User: The target is the SprT-like domain-containing protein from Porphyromonas.

Target sequence: MIITTDILAERFEEYNKLYFDDELPTPDFFLLKSYSKLGMFRFIEIPSRRKIKYVKILISCYYDWTEEQLRSVLVHEMIHYYVERNYFHNGQPQHGELFTNKMNELNEKYDLNITVVTDIDKFKVAKGSPILPRIAAFFTTLRY

Starting minibinder: DEEDEEEEALLRRLSRLLDEEDFFNYDGDDDVVIELDADSPAGRAMRILIRRIGRLRVRAYAFDGKGPTLLTVTPKQ

Predicted complex (target, then binder):
């Protein structure tokens, strides 16, 4: 599957209803141009108001995703959204107890395979995706 | 806790400026603090927002398969 932002929004809406009681407000979706990162969860935090704003979920477009792979990574980012939205935590690691407890709940209840770590080599590179180190070297050479 | 229009416009602008920047393209596996130049458009917007509403953090969790990486963006002091 070659992802688009429309596919991400559709899958987010589906998983939000199935796994998060439809509680998560729809974020902005972006295609991440990265071989090293599968996904990213980004936000602006306002501690004095106990609020996050301009929430964004990014998923790499350099891979040809299976449905299972996309669900696993997208729900991983949605767990971050859930934790940051519902628990204004102080000093906890981004994959600490709050994340792990929600992940284990979803995996047990819905038989999911959400993980903190995964092997990126298991992901198939999308046809026509550039090799990131070669692109970076190319742009650096052009500046000569 | 009602936000004014000027504050929301600045937050929206900061969000757009951060979307256009490639500094979240970090390949390390350690947590990192990214400092914005005070004279950059994003740095100026962030400083104004901090003066109006107090502490403000731009944060990201990058998933690289090895473990969590937290990226935090702050204005340079």
């Amino acid at each position: 599957m070659i992802i688009t932002t429309d596919i991400l929004a559709e899958r987010f809406e589906e998983y939000n209803k199935l796994y998060f009681d439809d509680e998560l407000p729809t974020p902005d979706f972006f295609l991440l141009k990265s071989y090293s990162k599968l996904g990213m969860f980004r936000f602006i935090e306002i501690p004095s108001r106990r609020k996050i704003k301009y929430v964004k979920i990014l998923i790499s477009c350099y891979y040809d995703w299976t449905e299972e792979q996309l669900r696993s990574v997208l729900v991983h980012e949605m767990i971050h959204y859930y934790v940051e939205r519902n628990y204004f935590h102080n000093g906890q690691p981004q994959h600490g107890e709050l994340f792990t407890n929600k992940m284990n709940e979803l995996n047990e209840k819905y038989d999911l395979n959400i993980t903190v770590v995964t092997d990126i080599d298991k992901f198939k590179v999308a046809k026509g995706s550039p090799i990131l180190p070669r692109i970076a070297a190319f742009f650096t050479t052009l500046r000569y | 806790d009602e936000e004014d229009e000027e504050e929301e416009a600045l937050l929206r602008r900061l969000s757009r400026l951060l979307d256009e920047e490639d500094f979240f393209n970090y390949d390390g596996d350690d947590d990192v603090v990214i400092e914005l130049d005070a004279d950059s458009p994003a740095g100026r917007a962030m400083r104004i927002l901090i003066r109006r509403i107090g502490r403000l953090r731009v944060r990201a969790y990058a998933f690289d398969g090895k473990g969590p990486t937290l990226l935090t963006v702050t204005p340079k002091q």

Every structure and binding verdict here comes from computation, not experiment.

The first candidate swaps binder residues D19K, D27N and G65L. D19 forms salt bridges with target R42 and K56, D27 contacts target S36 and K37, and G65 pairs backbones with target T118. In the model, does this tighten or loosen the complex?

Model: It loosens the modelled complex greatly, leaving no reliable pose. Lysine may be repelled by the target's R42 and K56, and leucine may crowd the backbone pairing, but no swap is isolated.

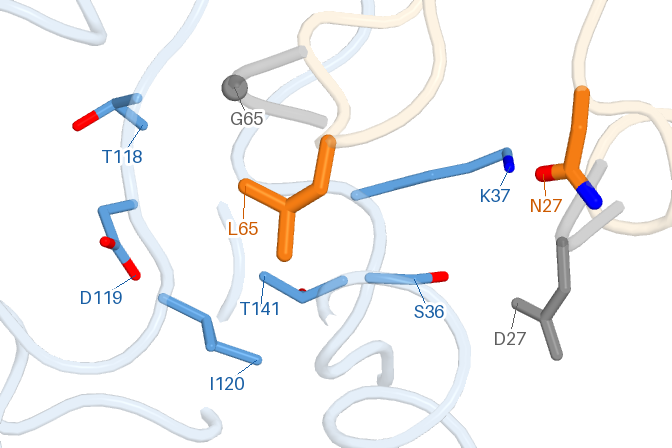
G65L and D27N near target S36, K37 and T118, with old side chains gray, new ones orange and target residues blue. Here and below, any dashes link polar atoms that lie close in one sampled model; a bond that most other predictions lack is treated as absent in the text.

User: Are G65H and G67V deleterious? G65 bonds to the target's T118 backbone, and G67 grazes target H95, V116 and V117.

Model: Yes, severely so in the prediction, which finds no dependable placement. This loop may need glycine's small size or flexibility at one or both positions.

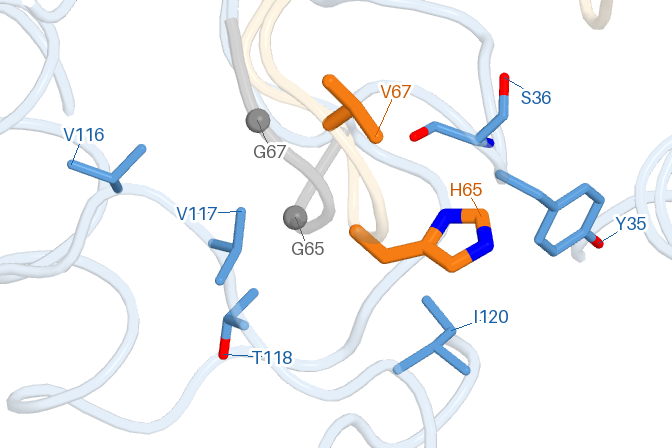
G65H and G67V near target V116, V117 and T118.

User: What happens to binding with L11F and D64E? L11 rests against target I44, K53 and Y54, while D64 only brushes target S36, K37 and I120.

Model: Predicted binding falls sharply. F11 adds target I46, E64 leans on target K37, and binder F63 loses target L38. Either larger side chain might disturb the fit.

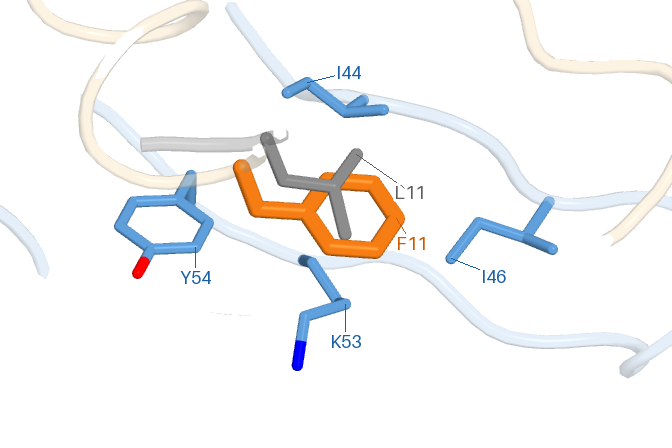
L11F among target I44, I46, K53 and Y54.

User: Should D64R, at that same lightly touching aspartate, be avoided?

Model: Yes, predicted binding drops steeply and no clear pose emerges. A long, positive side chain probably sits poorly beside the target's K37.

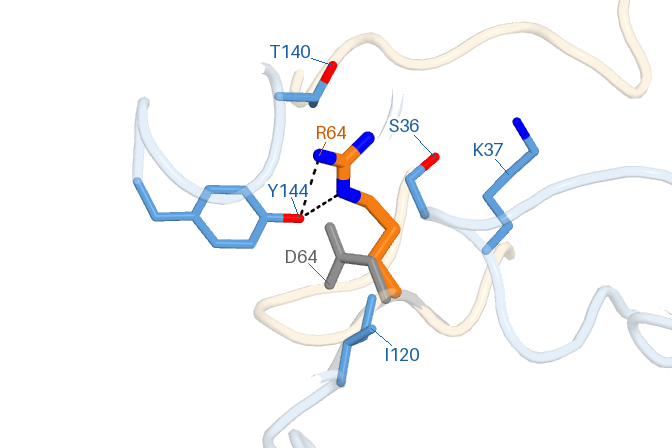
D64R near target S36, K37 and I120.

User: Assume F63W is introduced. F63 pairs backbones with target L38 and G39 and nestles among target L38, V73, H76, V116 and T118. Is binding predicted to drop?

Model: No, it is predicted to rise, and this becomes the parent sequence. W63 keeps those contacts, reaches target H95 and hydrogen-bonds to the target's V116 backbone. The indole likely fills the pocket better while offering an NH donor that phenylalanine lacks.

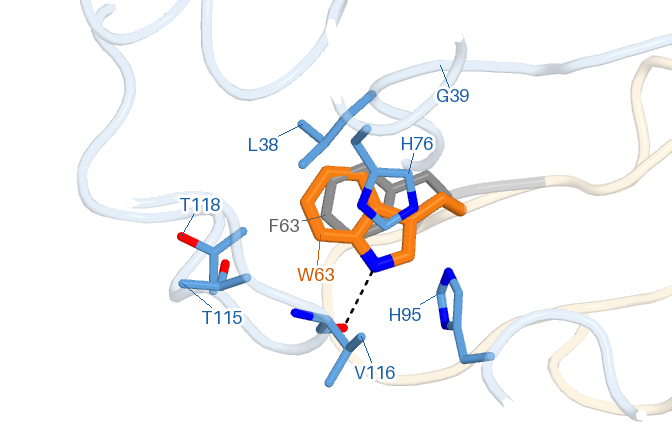
F63W among target L38, H76, H95, V116 and T118.

User: Do E2R, E3A and D27I help or hurt? E2 and E3 have no lasting target contact, and D27 hydrogen-bonds to target S36.

Model: Neither, by prediction, so the parent sequence stands. R2 and A3 stay free, and I27 lies against target S36, suggesting that the hydrogen bond is dispensable.

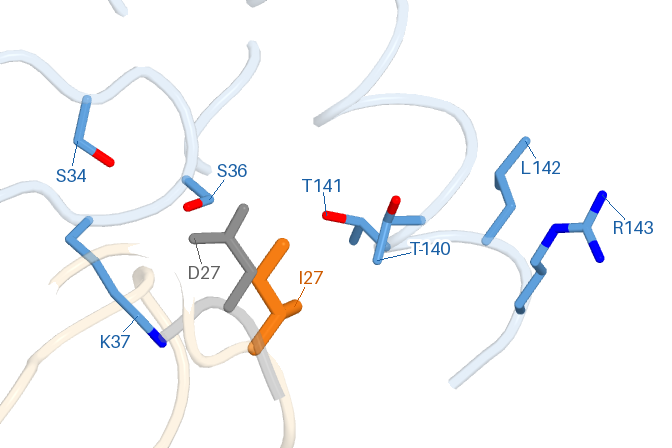
D27I near target S34, S36 and K37.

User: F24 lies against target M40 and R42. Does F24D tighten or loosen the modelled complex?

Model: It loosens it considerably in the model. D24 leaves that patch and hydrogen-bonds to target S34 and S36. Those bonds apparently cannot replace a ring covering methionine and the arginine's stalk.

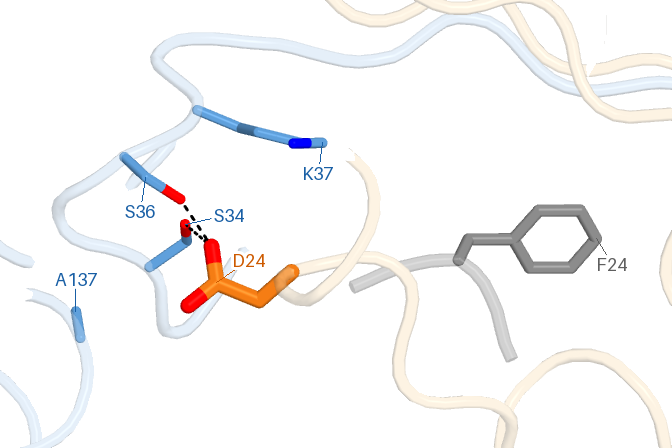
F24D near target S34, S36 and K37, with the old binder laid onto the new pose.

User: Are R12E and W63Q deleterious? R12 contacts target Y54, and W63 occupies the target's pocket by V73 and H76.

Model: Yes, strongly deleterious in the prediction, with no trustworthy pose. Glutamine probably leaves the pocket underfilled, although R12E may contribute.

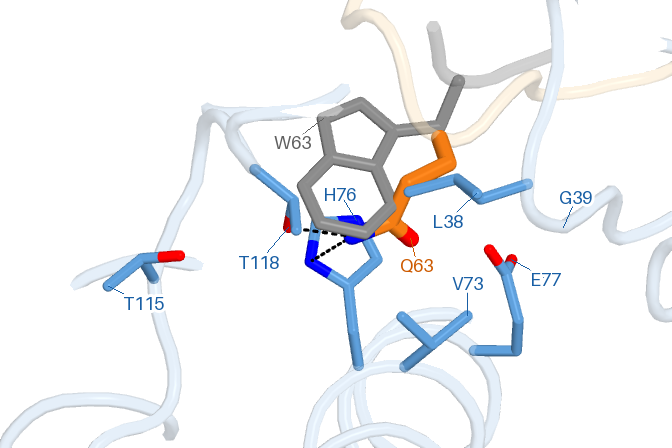
W63Q near target L38, V73, H76 and T118.

User: What happens with E2R and R57N? E2 is free, while R57 has backbone pairing and a salt bridge with target E45 and touches target P47.

Model: Computed binding goes far down, and the pose shifts. N57 still hydrogen-bonds to target E45 but loses the salt bridge and target P47. R2 remains free and was tolerated earlier, so R57N is the likelier cause.

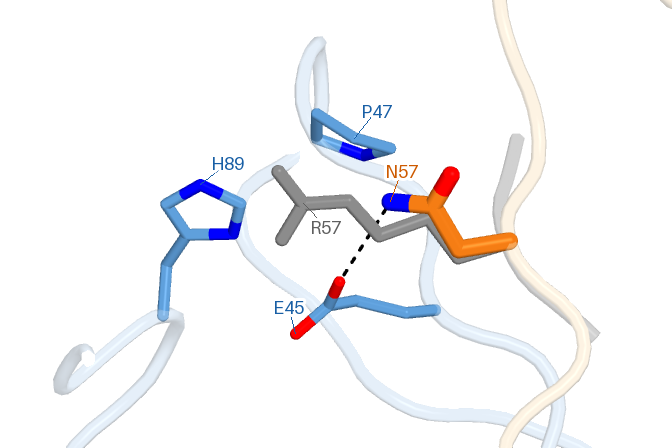
R57N near target E45 and P47.

User: Should E3R with Y61V be avoided? E3 has no stable contact. Y61 pairs backbones with target F41, touches target F41, F43, H80, E84 and Q94, and hydrogen-bonds to that E84.

Model: Yes, predicted binding drops heavily. R3 stays free. V61 keeps the backbone pairing and target H80 and Q94, but loses the aromatic packing and the bond to target E84, which plausibly explains the fall.

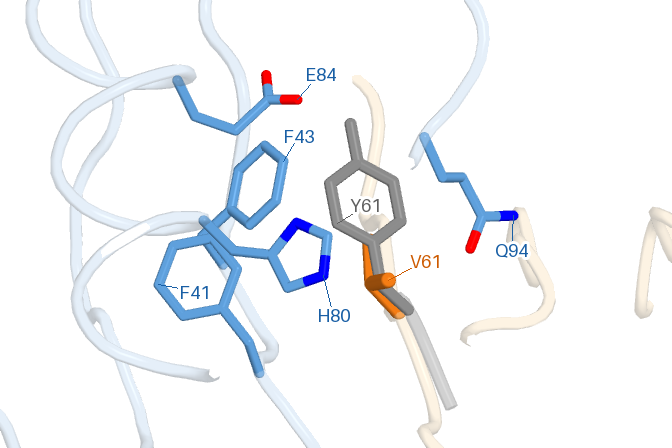
Y61V among target F41, F43, H80, E84 and Q94.

User: Assume R55E and R59L are introduced. R55 touches target P47. R59 pairs with and lies on target F43, and forms a salt bridge with target E45. Is binding predicted to drop?

Model: No, it is predicted to rise, and both swaps enter the parent sequence. E55 still touches target P47, and L59 keeps target F43 without the salt bridge. Leucine may suit that aromatic surface, and less positive charge may suit the target's basic surroundings, but the credit cannot be divided.

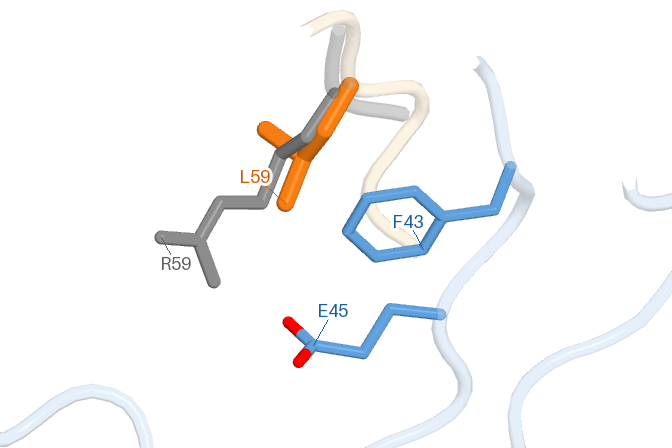
R59L beside target F43 and E45.

User: Do L18E, D19E and W63E help or hurt? L18 skims target R42, D19 bridges target R42 and K56 near the like-charged target D28, and W63 fills its pocket.

Model: They hurt badly in the model, which settles on no convincing pose. Putting a charge in a largely nonpolar pocket is a likely cost, though the other swaps could matter too.

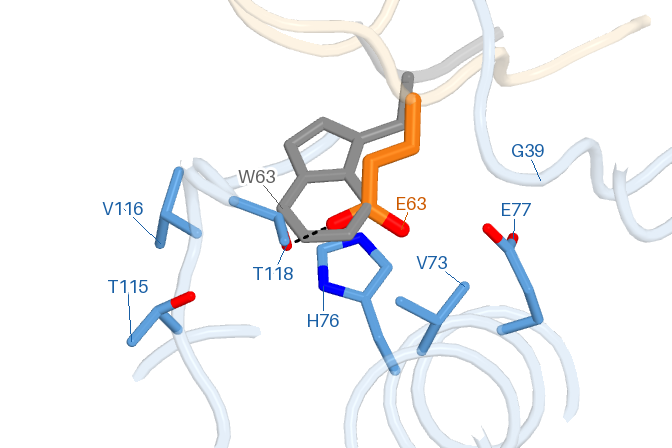
W63E near target V73, H76, E77 and V116.

User: D64 lightly touches target S36, K37, L38 and I120. Does D64L tighten or loosen the modelled complex?

Model: It loosens the predicted complex. L64 presses on target K37, and the neighbouring binder W63 loses target H95. Alongside the glutamate and arginine results, this suggests that the position prefers something short and polar.

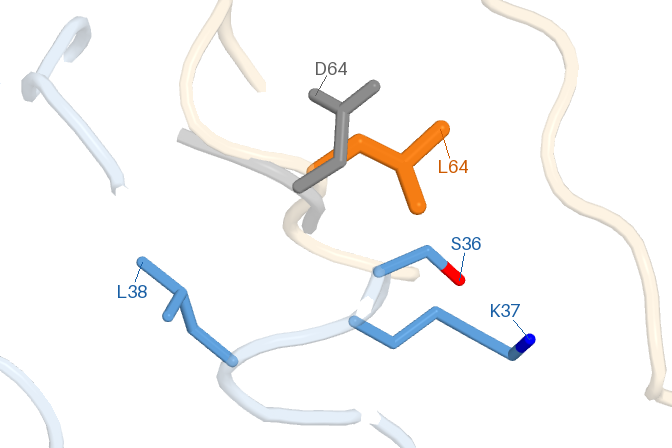
D64L near target S36, K37 and L38.

User: Are E3K, F24L and I53P deleterious? E3 is free, F24 covers target M40 and R42, and I53 contacts target I46 and R49.

Model: Yes, predicted binding suffers greatly. K3 stays free, L24 moves to target L32 and K37, and P53 loses its hold. Proline may distort the binder's second helix, and leucine may cover less than the ring, but the effects are not separated.

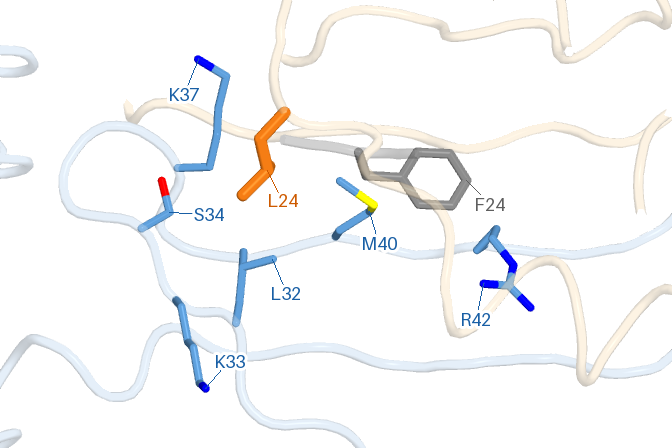
F24L near target L32, K37, M40 and R42.

User: What happens with D64N, where the aspartate skirts target S36, K37, L38 and I120?

Model: Predicted binding stays about level, and the parent sequence is kept. N64 still grazes target S36, K37 and I120, so a short polar shape seems to matter more than negative charge.

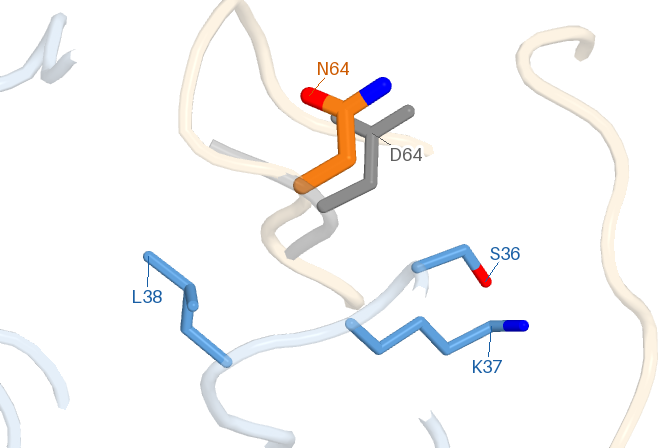
D64N beside target S36, K37 and L38.

User: Should L11I, D64N and P68M together be avoided? L11 now rests on target Y54, D64 makes its glancing contacts, and P68 lies against target Q94 and H95.

Model: No, they boost predicted binding, and all join the parent sequence. I11 adds target I44, N64 changes little, and M68 reaches target H80. D64N was neutral alone, so the gain probably comes from new packing at 11 or 68.

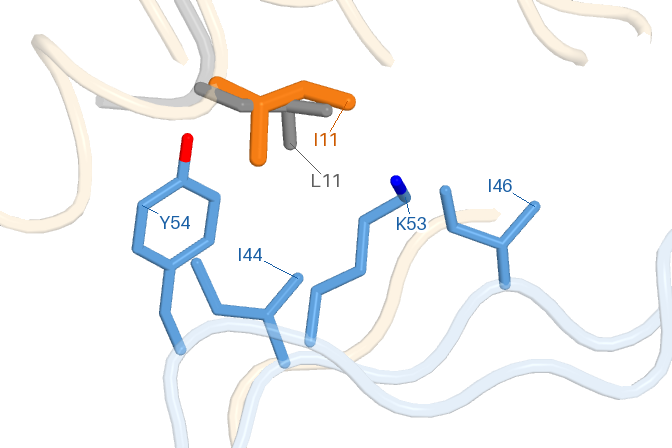
L11I among target I44, I46, K53 and Y54.

User: Assume L18N is introduced, where the leucine only just reaches target R42. Is binding predicted to drop?

Model: Yes, it is predicted to drop sharply. N18 actually contacts target R42 and K56, while binder S15 trades its hydrogen bond with that lysine for a backbone one. The contacts hardly explain the loss; leucine may support the binder's own fold.

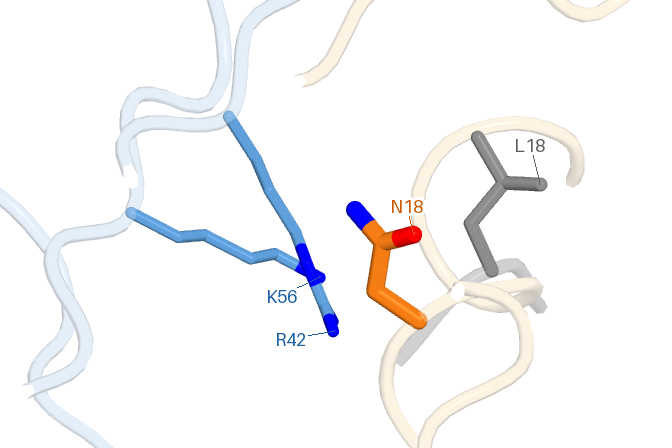
L18N beside target R42 and K56.

User: Do D30E and I53L help or hurt? D30 has no persistent contact, and I53 touches target I46.

Model: Neither, in the model, so they are not carried forward. E30 stays free, and L53 keeps target I46 and adds a backbone hydrogen bond with target S48. Either aliphatic shape appears adequate.

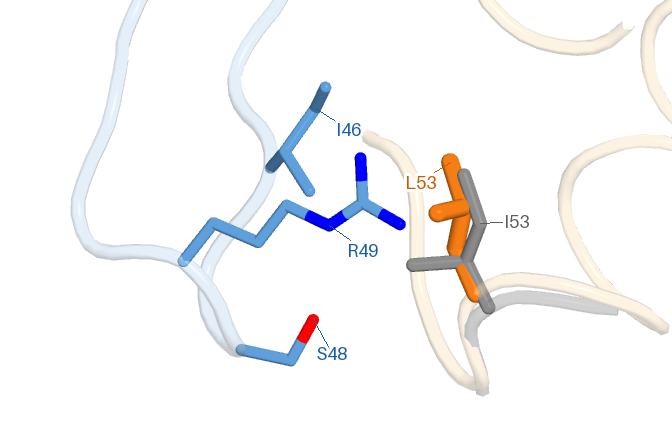
I53L near target I46, S48 and R49.

User: I11 sits against target I44 and Y54. Does the reverse swap, I11L, tighten or loosen the modelled complex?

Model: Neither; the modelled complex is about as tight, and I11 stays. L11 touches target K53 and Y54. With both 11 and 64 neutral when swapped singly, P68M is the likeliest source of the earlier gain, perhaps because methionine can reach target H80.

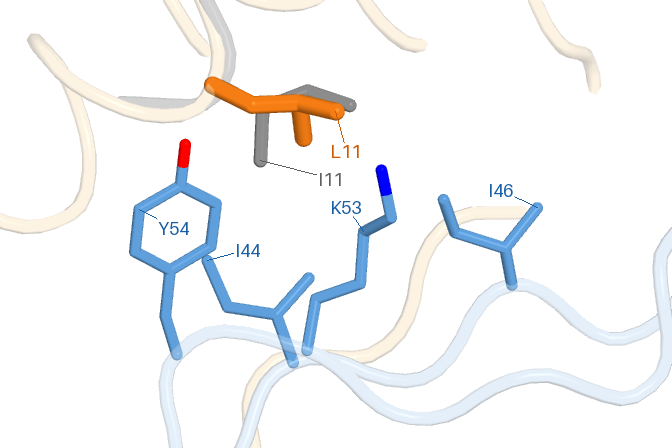
I11L among target I44, I46, K53 and Y54.

User: Which design is best overall, and what does this target want?

Model: The best carries L11I, R55E, R59L, F63W, D64N and P68M. It is predicted to bind far better than the start, with a confidently modelled interface.

Best sequence: DEEDEEEEALIRRLSRLLDEEDFFNYDGDDDVVIELDADSPAGRAMRILIRRIGELRVLAYAWNGKGMTLLTVTPKQ

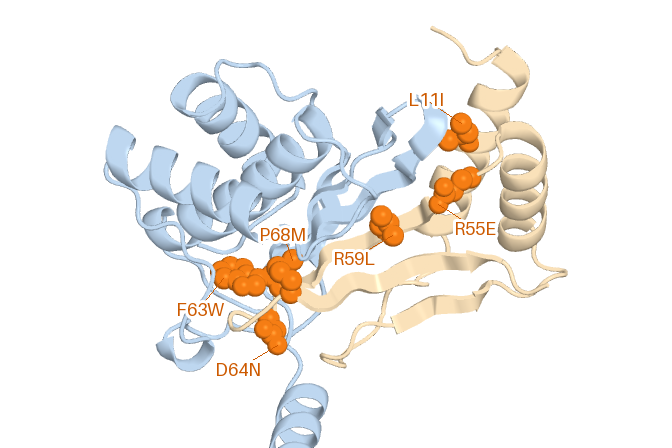
The whole final complex, target pale blue and binder pale orange, with side chains that differ from the start as orange spheres.

The predictions favor a binder strand, residues 57 to 63, paired along target L38 to E45. It wants arginine at 57 for target E45, tyrosine at 61 for target F41, F43 and E84, and tryptophan at 63 for the pocket by target V73, H76 and V116. Leucine at 59 and glutamate at 55 are favored as a pair, and methionine at 68 probably helps.

Around that strand, the models favor phenylalanine at 24 over target M40 and R42, leucine at 18, and a short polar residue at 64. Leucine or isoleucine serves at 11 and 53. Aspartate at 19, facing target R42 and K56, and the glycines at 65 and 67 look worth keeping, though they change only in combinations.

The predictions argue against replacing the aromatic anchors with small or acidic residues, putting long or greasy side chains at 64, crowding the glycine loop, or placing proline at 53.